# Fitting an antibody around an arginine on an ACT domain

An arginine reaches out from a strand of an ACT domain-containing protein from Pseudonocardiaceae, with more arginines beside it and a hydrophobic patch nearby. This site was the target for a series of antibody Fv variants. Every complex described here was modelled, and every outcome is a prediction rather than a measurement.

Target: MSLDVGSASYHIRSARPSFPARRRIATYFTGGVDGLLALSAALRQGGYRVQDLSVDVRDGVTEGSMVCTVLISDGGVEPLLDHLRALPPVVSSELL

Starting design: VH: QVQLVQSGAEVKKPGASVKVSCKGSGYTFRNYDIHWVRQAPGQRLEWIGEIFRGDGNAKYNQKFKGRVTLTVDISASTAYMELSSLRSEDTAVYYCARPRDDSGNDIFGIWGQGTLVTVSS VL: DVVMTQSPLSLPVTPGEPASISCRSSQSVDIEGEYVLLNWYLQKPGQSPQLLIYGASYRDSGVPDRFSGSGSGTDFTLKISRVEAEDVGVYYCMQDLDLPFTFGQGTKVEIK

Computed backbone of the complex, before any changes:
């Protein structure tokens, strides 16, 4: 259920039972490979079913990015985002 | 109404390529993945791959690795499947399919009419 | 690959009688301890497949309530409480948990 219910312009989906779907999450982080290791450890520890990862980490560039596809229910999305956002190297993490 | 309309039947020789189109109408094309599934005569349905929500990212059944390419033309609301190095065992009806909703699940709610590809040796 | 096995492969039925189709997967298709990523499709003669059941037990919009699905883990069942002439065709289960997604062999339901 979208939180935009009161908006004059909104994208409201009909309420329905939560069901797992493939969702893409973009995470921007610092610390290069060490930041990536922290992200990877968090995904493993949380038991998330990650179908793919795409990572952009470059020597001399402060911020890296990771786009992952996770099979996850609606109810699982915010806990995952909260978990990633709590990691020290993470600048932001958003559902795509 | 929501539809997927595919290109017509093709007859090809071994070693050639085929490109099947799948045009979506009645919905916002860019909001949905497109999947491809084939059915050889007397055989079960077989998943070929998918292309995500018009961003060009695709995933493939490893059985077809290197021979299949999935693409989309968002402005034409059309997905394409190209299969190269055709073999006689590629003779099948090829279907495109769309998820039932735009949540990102893989529940195929809408199917194209199918495209028969015949590879004759 | 997850192997999906259906039984029976052929199921002749008298109109008005029940029908039951089994689907078994070579590994569990559950996720998050509660969701089942198993779908049922019907392919009527000369037609494309059409969705009947998703999540093992949820009927798609417009599917008559004589169709019901159940099961979890590796064992799944599709039931038709009273078969009608329009129900003839080939029924396929499909798992959508692991790539590549895979289908059962199909169960041909026909009027005898």

Binder residues carry a VH or VL label and are numbered sequentially along each chain. Unlabelled residues belong to the target, including that central arginine, Arg22.

## The VH loops along the arginine strand

The first candidate was VH Asp55→Glu + Lys59→Gln, in CDR-H2, where the aspartate formed a salt bridge with Arg24 and the lysine formed one with Asp52. Its predicted binding paralleled that of the start. Glutamate kept the Arg24 bridge, while glutamine gave up Asp52 and only grazed Arg22, suggesting that the second bridge was dispensable.

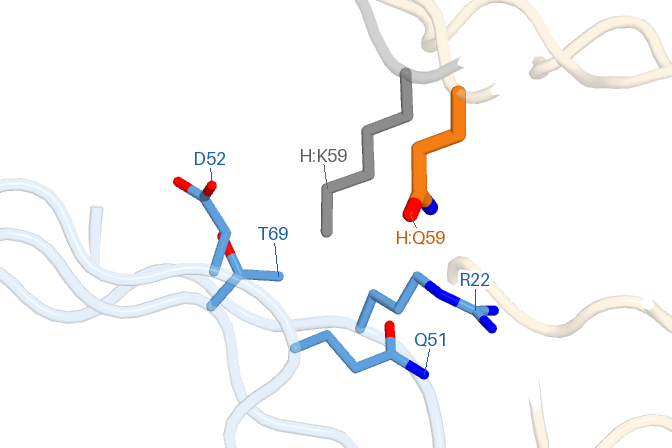
VH Lys59→Gln near Arg22, Gln51, Asp52 and Thr69, with the old side chain gray, the new one orange and target residues blue. Dashes in these pictures mark polar contacts in a single prediction; the discussion ignores those that don't recur across predictions.

VH Asn57→Ser + VL Gly55→Asn changed two residues that lightly brushed Arg24 and Phe19, respectively. Predicted affinity decreased. The variant had no reliable pose, and those faint original contacts do not reveal which mutation was responsible.

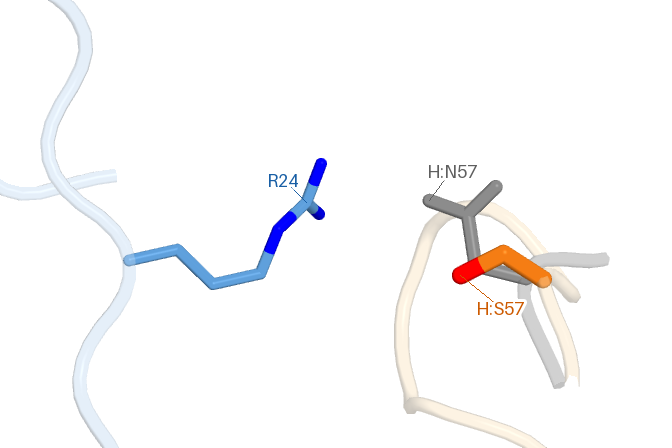
VH Asn57→Ser beside Arg24, overlaid on the earlier pose.

VH Asn105→Ala shortened a CDR-H3 residue at the edge of Pro20 and Ala21. The variant showed essentially unchanged binding in the prediction. Alanine also made only glancing contacts, and a backbone hydrogen bond from neighbouring VH Gly104 to Arg22 disappeared at no apparent cost.

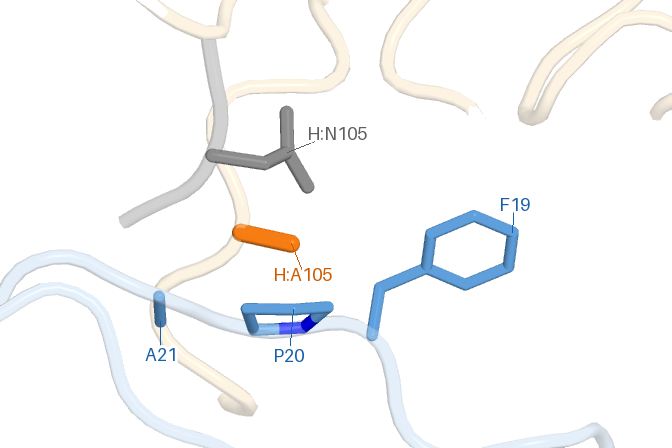
VH Asn105→Ala beside Phe19, Pro20 and Ala21.

VH Gly104→Ile put a branched side chain on the residue that made this backbone bond to Arg22. Its predicted binding fell short of the start's, and no dependable pose emerged. Glycine allows backbone shapes that isoleucine resists, which may have mattered in this version of the interface.

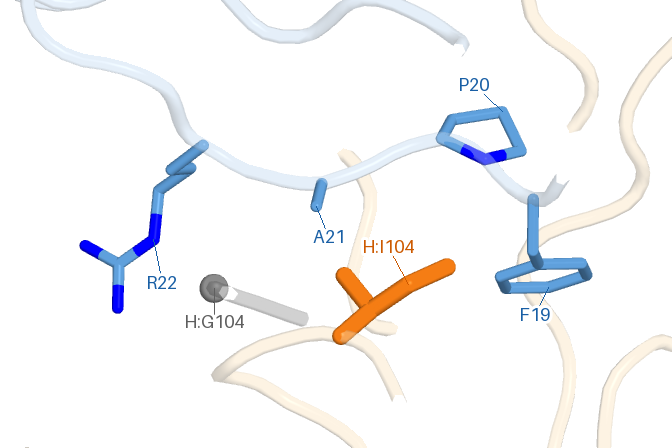
VH Gly104→Ile near Phe19 through Arg22, overlaid on the earlier pose.

VH Asp55→Tyr + Gly104→Glu altered both the salt-bridge partner of Arg24 and the backbone partner of Arg22. Predicted affinity decreased sharply. With the placement of the binder again uncertain, the loss could not be traced to either mutation.

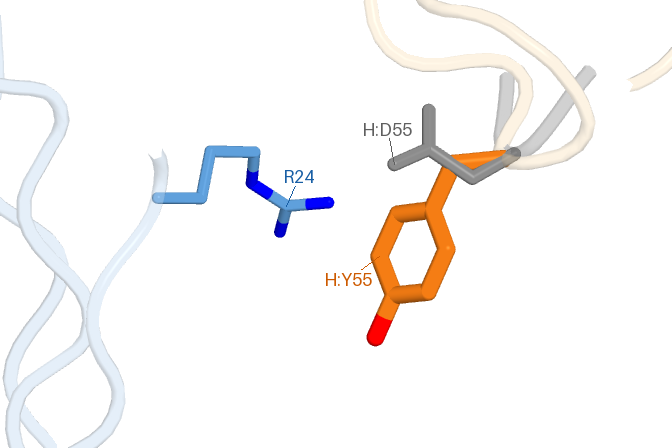
VH Asp55→Tyr beside Arg24, overlaid on the earlier pose.

VH Asp55→Thr changed only the partner of Arg24, making it neutral. Modelled binding was about the same. Threonine made no consistent contact with the target, so this salt bridge also appeared optional. The start remained the best design so far.

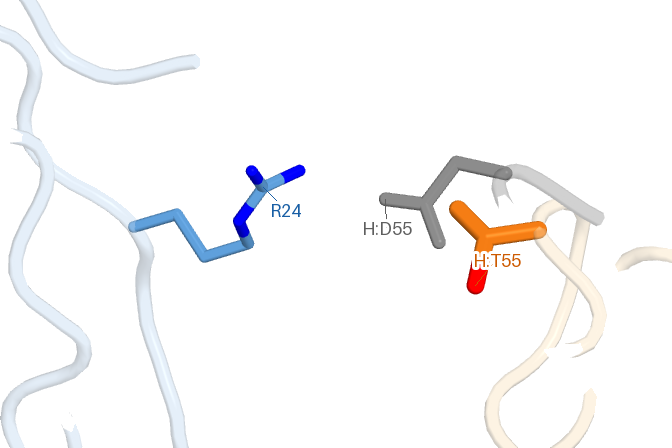
VH Asp55→Thr beside Arg24.

## The VL loops, from the hydrophobic patch to Arg22

VL Ile31→Phe enlarged a CDR-L1 residue that rested against Pro20, Arg49 and Leu71. Its predicted binding outperformed the start's, and the mutation was carried forward. Phenylalanine kept those partners and also reached Ile72. The broad ring probably covered the patch more fully, although VL Leu37 lost contact with Leu71.

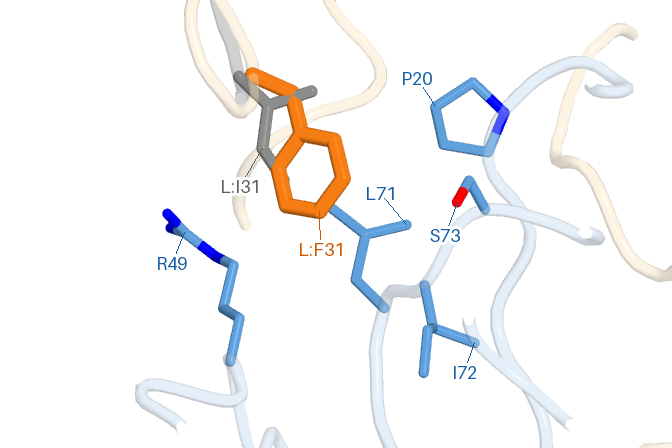
VL Ile31→Phe among Pro20, Arg49, Leu71 and Ile72, with the old binder overlaid on the new pose.

In CDR-L3, VL Leu99→Ile reshaped a side chain that lay against Gln51. Predicted affinity was maintained. Isoleucine had no lasting target contact, which suggests that leucine had contributed little. The mutation was not kept.

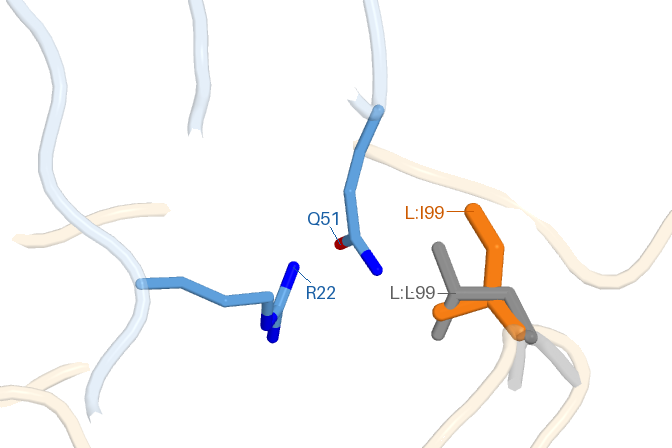
VL Leu99→Ile near Arg22 and Gln51.

VH Asn105→Ala + VL Leu99→Tyr revisited the asparagine skimming Pro20 and Ala21 and the leucine on Gln51. The variant showed better predicted binding and became the best design so far. Alanine settled against Ala21, while tyrosine lay against both Arg22 and Gln51. Arg22 lost its salt bridge with VH Glu50 but gained hydrogen bonds to the backbone of VL Asp96 and VL Leu97.

Since the alanine alone had been neutral in the starting design, tyrosine is the likelier contributor, perhaps because its ring suits arginine's flat, charged end. It was never tested alone, however, and both mutations went forward.

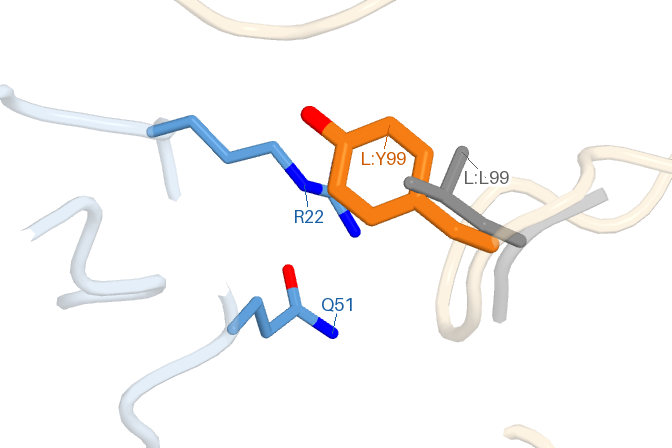
VL Leu99→Tyr beside Arg22 and Gln51.

VL Phe101→Tyr added a hydroxyl to another ring touching Arg22. In predicted binding, it underperformed the best design so far. The new tyrosine hydrogen-bonded to Arg22, but VL Tyr99 no longer rested on that arginine, and the VL Leu97 backbone lost a hydrogen bond to Gln51. The added bond may have disturbed a more favorable arrangement around it.

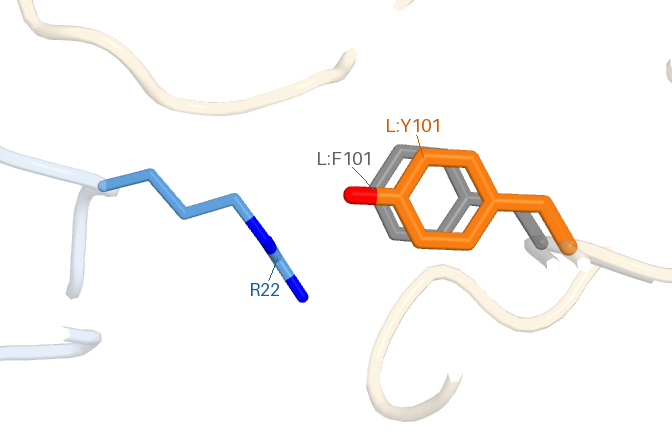
VL Phe101→Tyr beside Arg22.

## The two flanks: Arg24 and Asp52, Pro20 and Leu71

VH Asn57→Tyr replaced the CDR-H2 asparagine that scarcely reached Arg24. Predicted affinity increased, and the mutation was kept. Tyrosine lay against both Arg24 and Asp52 and hydrogen-bonded to the aspartate. Nearby, VH Phe52 gained packing against Arg22 and Thr69, as did VH Asp55 against Arg24. A long aromatic side chain with a polar tip seems well suited to spanning these two strands.

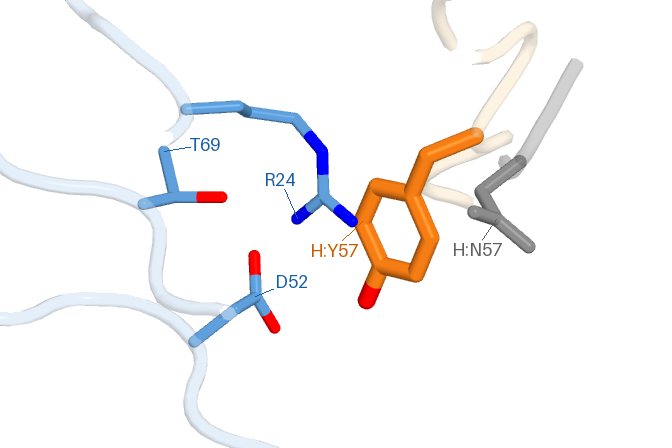
VH Asn57→Tyr near Arg24, Asp52 and Thr69.

VL Phe31→Leu + Tyr99→Leu exchanged two rings for aliphatic side chains. The first covered Pro20, Arg49, Leu71 and Ile72, while the second touched Gln51 and by now both contacted and hydrogen-bonded to Arg22. The variant showed much poorer predicted binding. VL Leu31 missed Ile72, VL Leu99 kept only Gln51, and some CDR-H2 packing vanished too. Reduced reach is a plausible cause, though the two effects were not separated.

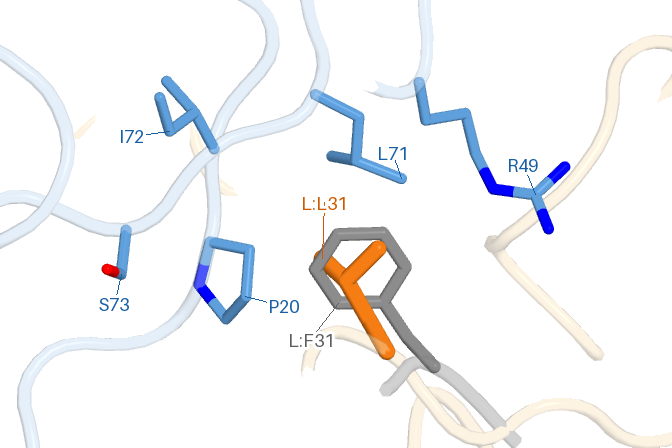
VL Phe31→Leu among Pro20, Arg49, Leu71 and Ile72.

VH Tyr57→Arg placed a positive charge where the ring spanned Arg24 and Asp52. Its predicted binding trailed that of the best design so far. Rather than pairing with Asp52, the new arginine sat close to Arg24, and the neighbouring packing gained with tyrosine was lost. Charge repulsion and the missing ring probably both contributed.

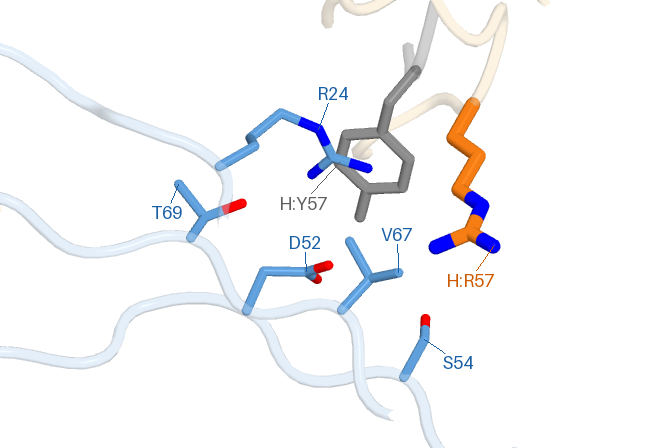
VH Tyr57→Arg near Arg24, Asp52, Val67 and Thr69.

## Around Arg22 and the loop leading into it

VH Asp106→Glu + VL Asp96→Gln changed two partners of Arg22, the first forming a salt bridge and the second bonding through its backbone. Predicted affinity held steady, and the pair was not adopted. Both interactions survived, which makes chemical sense: glutamate retains the charge, and a backbone bond need not depend on the side chain.

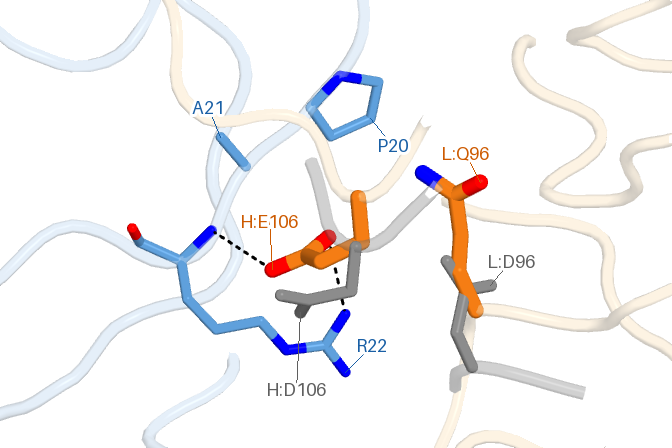
VH Asp106→Glu + VL Asp96→Gln near Pro20, Ala21 and Arg22.

VL Phe31→Met + Tyr99→Asp replaced the ring on the hydrophobic patch with a flexible chain, and the ring on Arg22 and Gln51 with a short acid. The variant showed far poorer modelled binding. Methionine held only Pro20 and Leu71, and aspartate hardly reached Arg22, although the VH Glu50 salt bridge returned. Complementary charge apparently could not make up for the packing lost across the two positions.

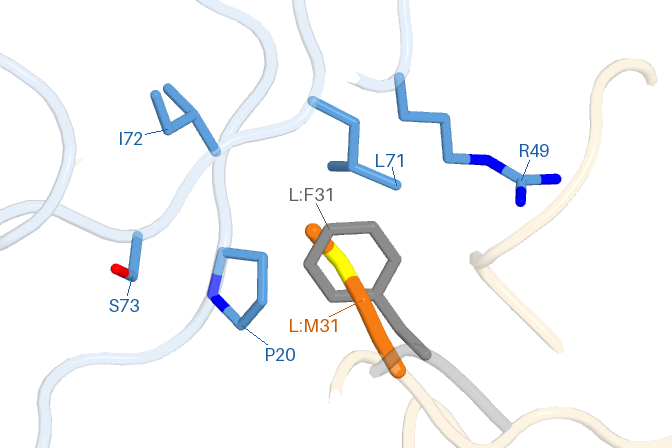
VL Phe31→Met among Pro20, Arg49, Leu71 and Ile72.

VL Val36→Thr made a CDR-L1 residue on the fringe of Phe19 more polar. Its predicted binding paralleled that of the best design so far, which stayed in place. The similarly shaped threonine was just as peripheral, probably leaving little to gain or lose.

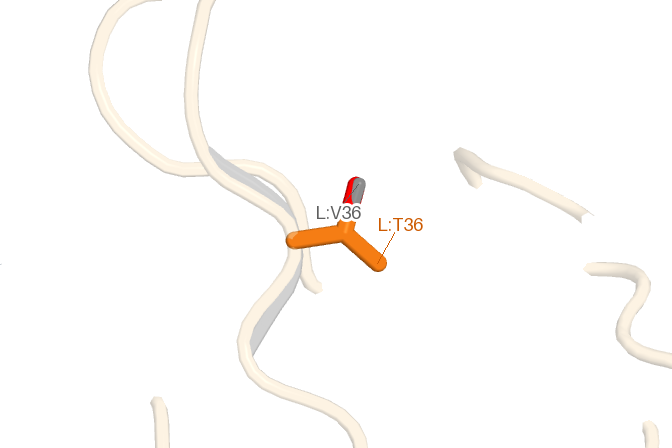
VL Val36→Thr, with no target residue close enough to be drawn.

VH Lys59→Tyr + Gly104→Trp introduced rings in place of the salt-bridge partner of Asp52 and the backbone partner of Arg22. Predicted affinity was maintained, and neither mutation was kept. Tyrosine still touched Asp52 and tryptophan leaned on Arg23, but the salt bridge, the backbone bond and the VL Tyr99 hydrogen bond to Arg22 were gone. New packing may have offset those losses.

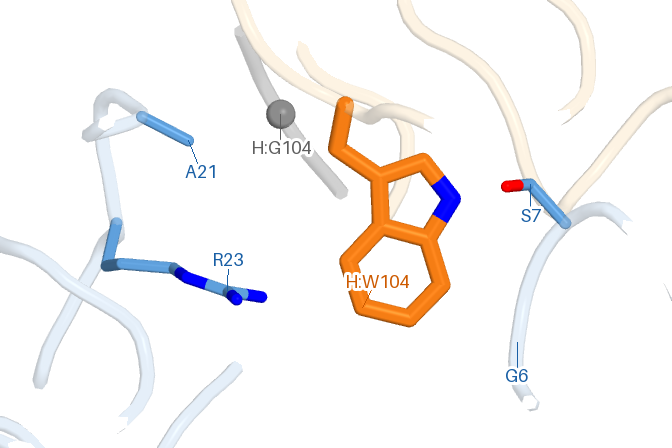
VH Gly104→Trp near Gly6, Ser7, Ala21 and Arg23, with the old binder overlaid on the new pose.

VH Gly104→Gln changed only the glycine bonded to the Arg22 backbone. The variant showed roughly unchanged predicted binding and was not adopted. Glutamine lost that bond and merely brushed Ala21 and Arg23, so glycine was evidently not essential. The earlier isoleucine result might reflect branching close to the backbone, or an interface with less support elsewhere; the contacts do not settle it.

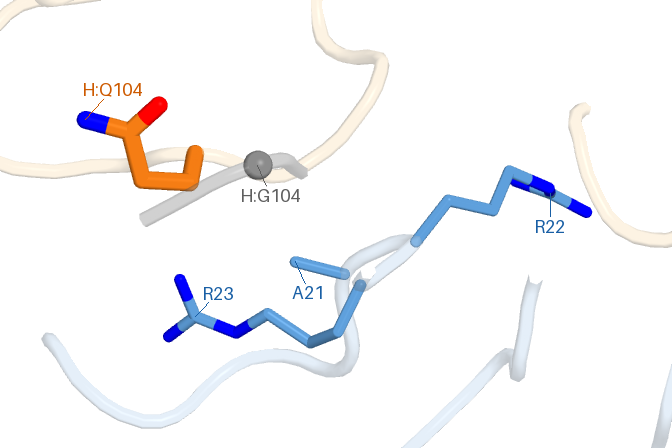
VH Gly104→Gln beside Ala21, Arg22 and Arg23.

## The whole interface

The best design overall carried VH Asn57→Tyr + VH Asn105→Ala + VL Ile31→Phe + VL Leu99→Tyr. Its predicted binding was far better than the start's, and its interface was modelled with confidence.

Final design: VH: QVQLVQSGAEVKKPGASVKVSCKGSGYTFRNYDIHWVRQAPGQRLEWIGEIFRGDGYAKYNQKFKGRVTLTVDISASTAYMELSSLRSEDTAVYYCARPRDDSGADIFGIWGQGTLVTVSS VL: DVVMTQSPLSLPVTPGEPASISCRSSQSVDFEGEYVLLNWYLQKPGQSPQLLIYGASYRDSGVPDRFSGSGSGTDFTLKISRVEAEDVGVYYCMQDLDYPFTFGQGTKVEIK

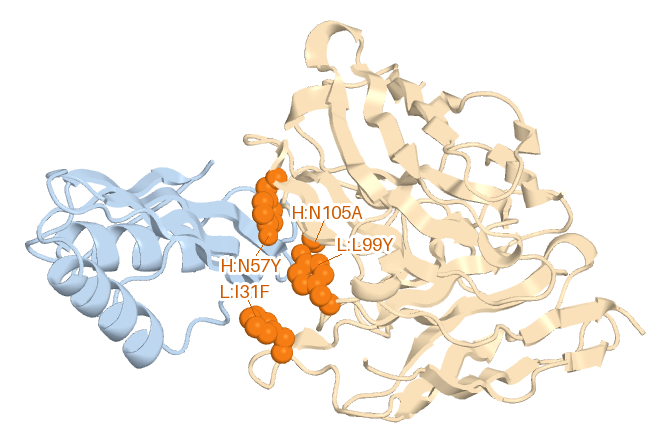
The final complex, with the target pale blue, the binder pale orange and side chains that differ from the start as orange spheres.

The predictions favor aromatic side chains at three positions: phenylalanine at VL 31 over Pro20, Arg49, Leu71 and Ile72, tyrosine at VL 99 against Arg22 and Gln51, and tyrosine at VH 57 across Arg24 and Asp52. Around Arg22, the favored arrangement also includes phenylalanine at VL 101, hydrogen bonds from the CDR-L3 backbone, and an acid at VH 106, where both aspartate and glutamate formed the salt bridge.

They disfavor replacing both VL 31 and VL 99 with non-aromatic residues, placing arginine at VH 57 beside Arg24, and adding a hydroxyl to VL Phe101. VH 104 calls for care, since isoleucine hurt the starting design while glutamine was tolerated later. The salt bridges from VH 55 and VH 59 could each be given up with little predicted change. For all its charge, this site appears to reward well-fitted rings more than additional ion pairs.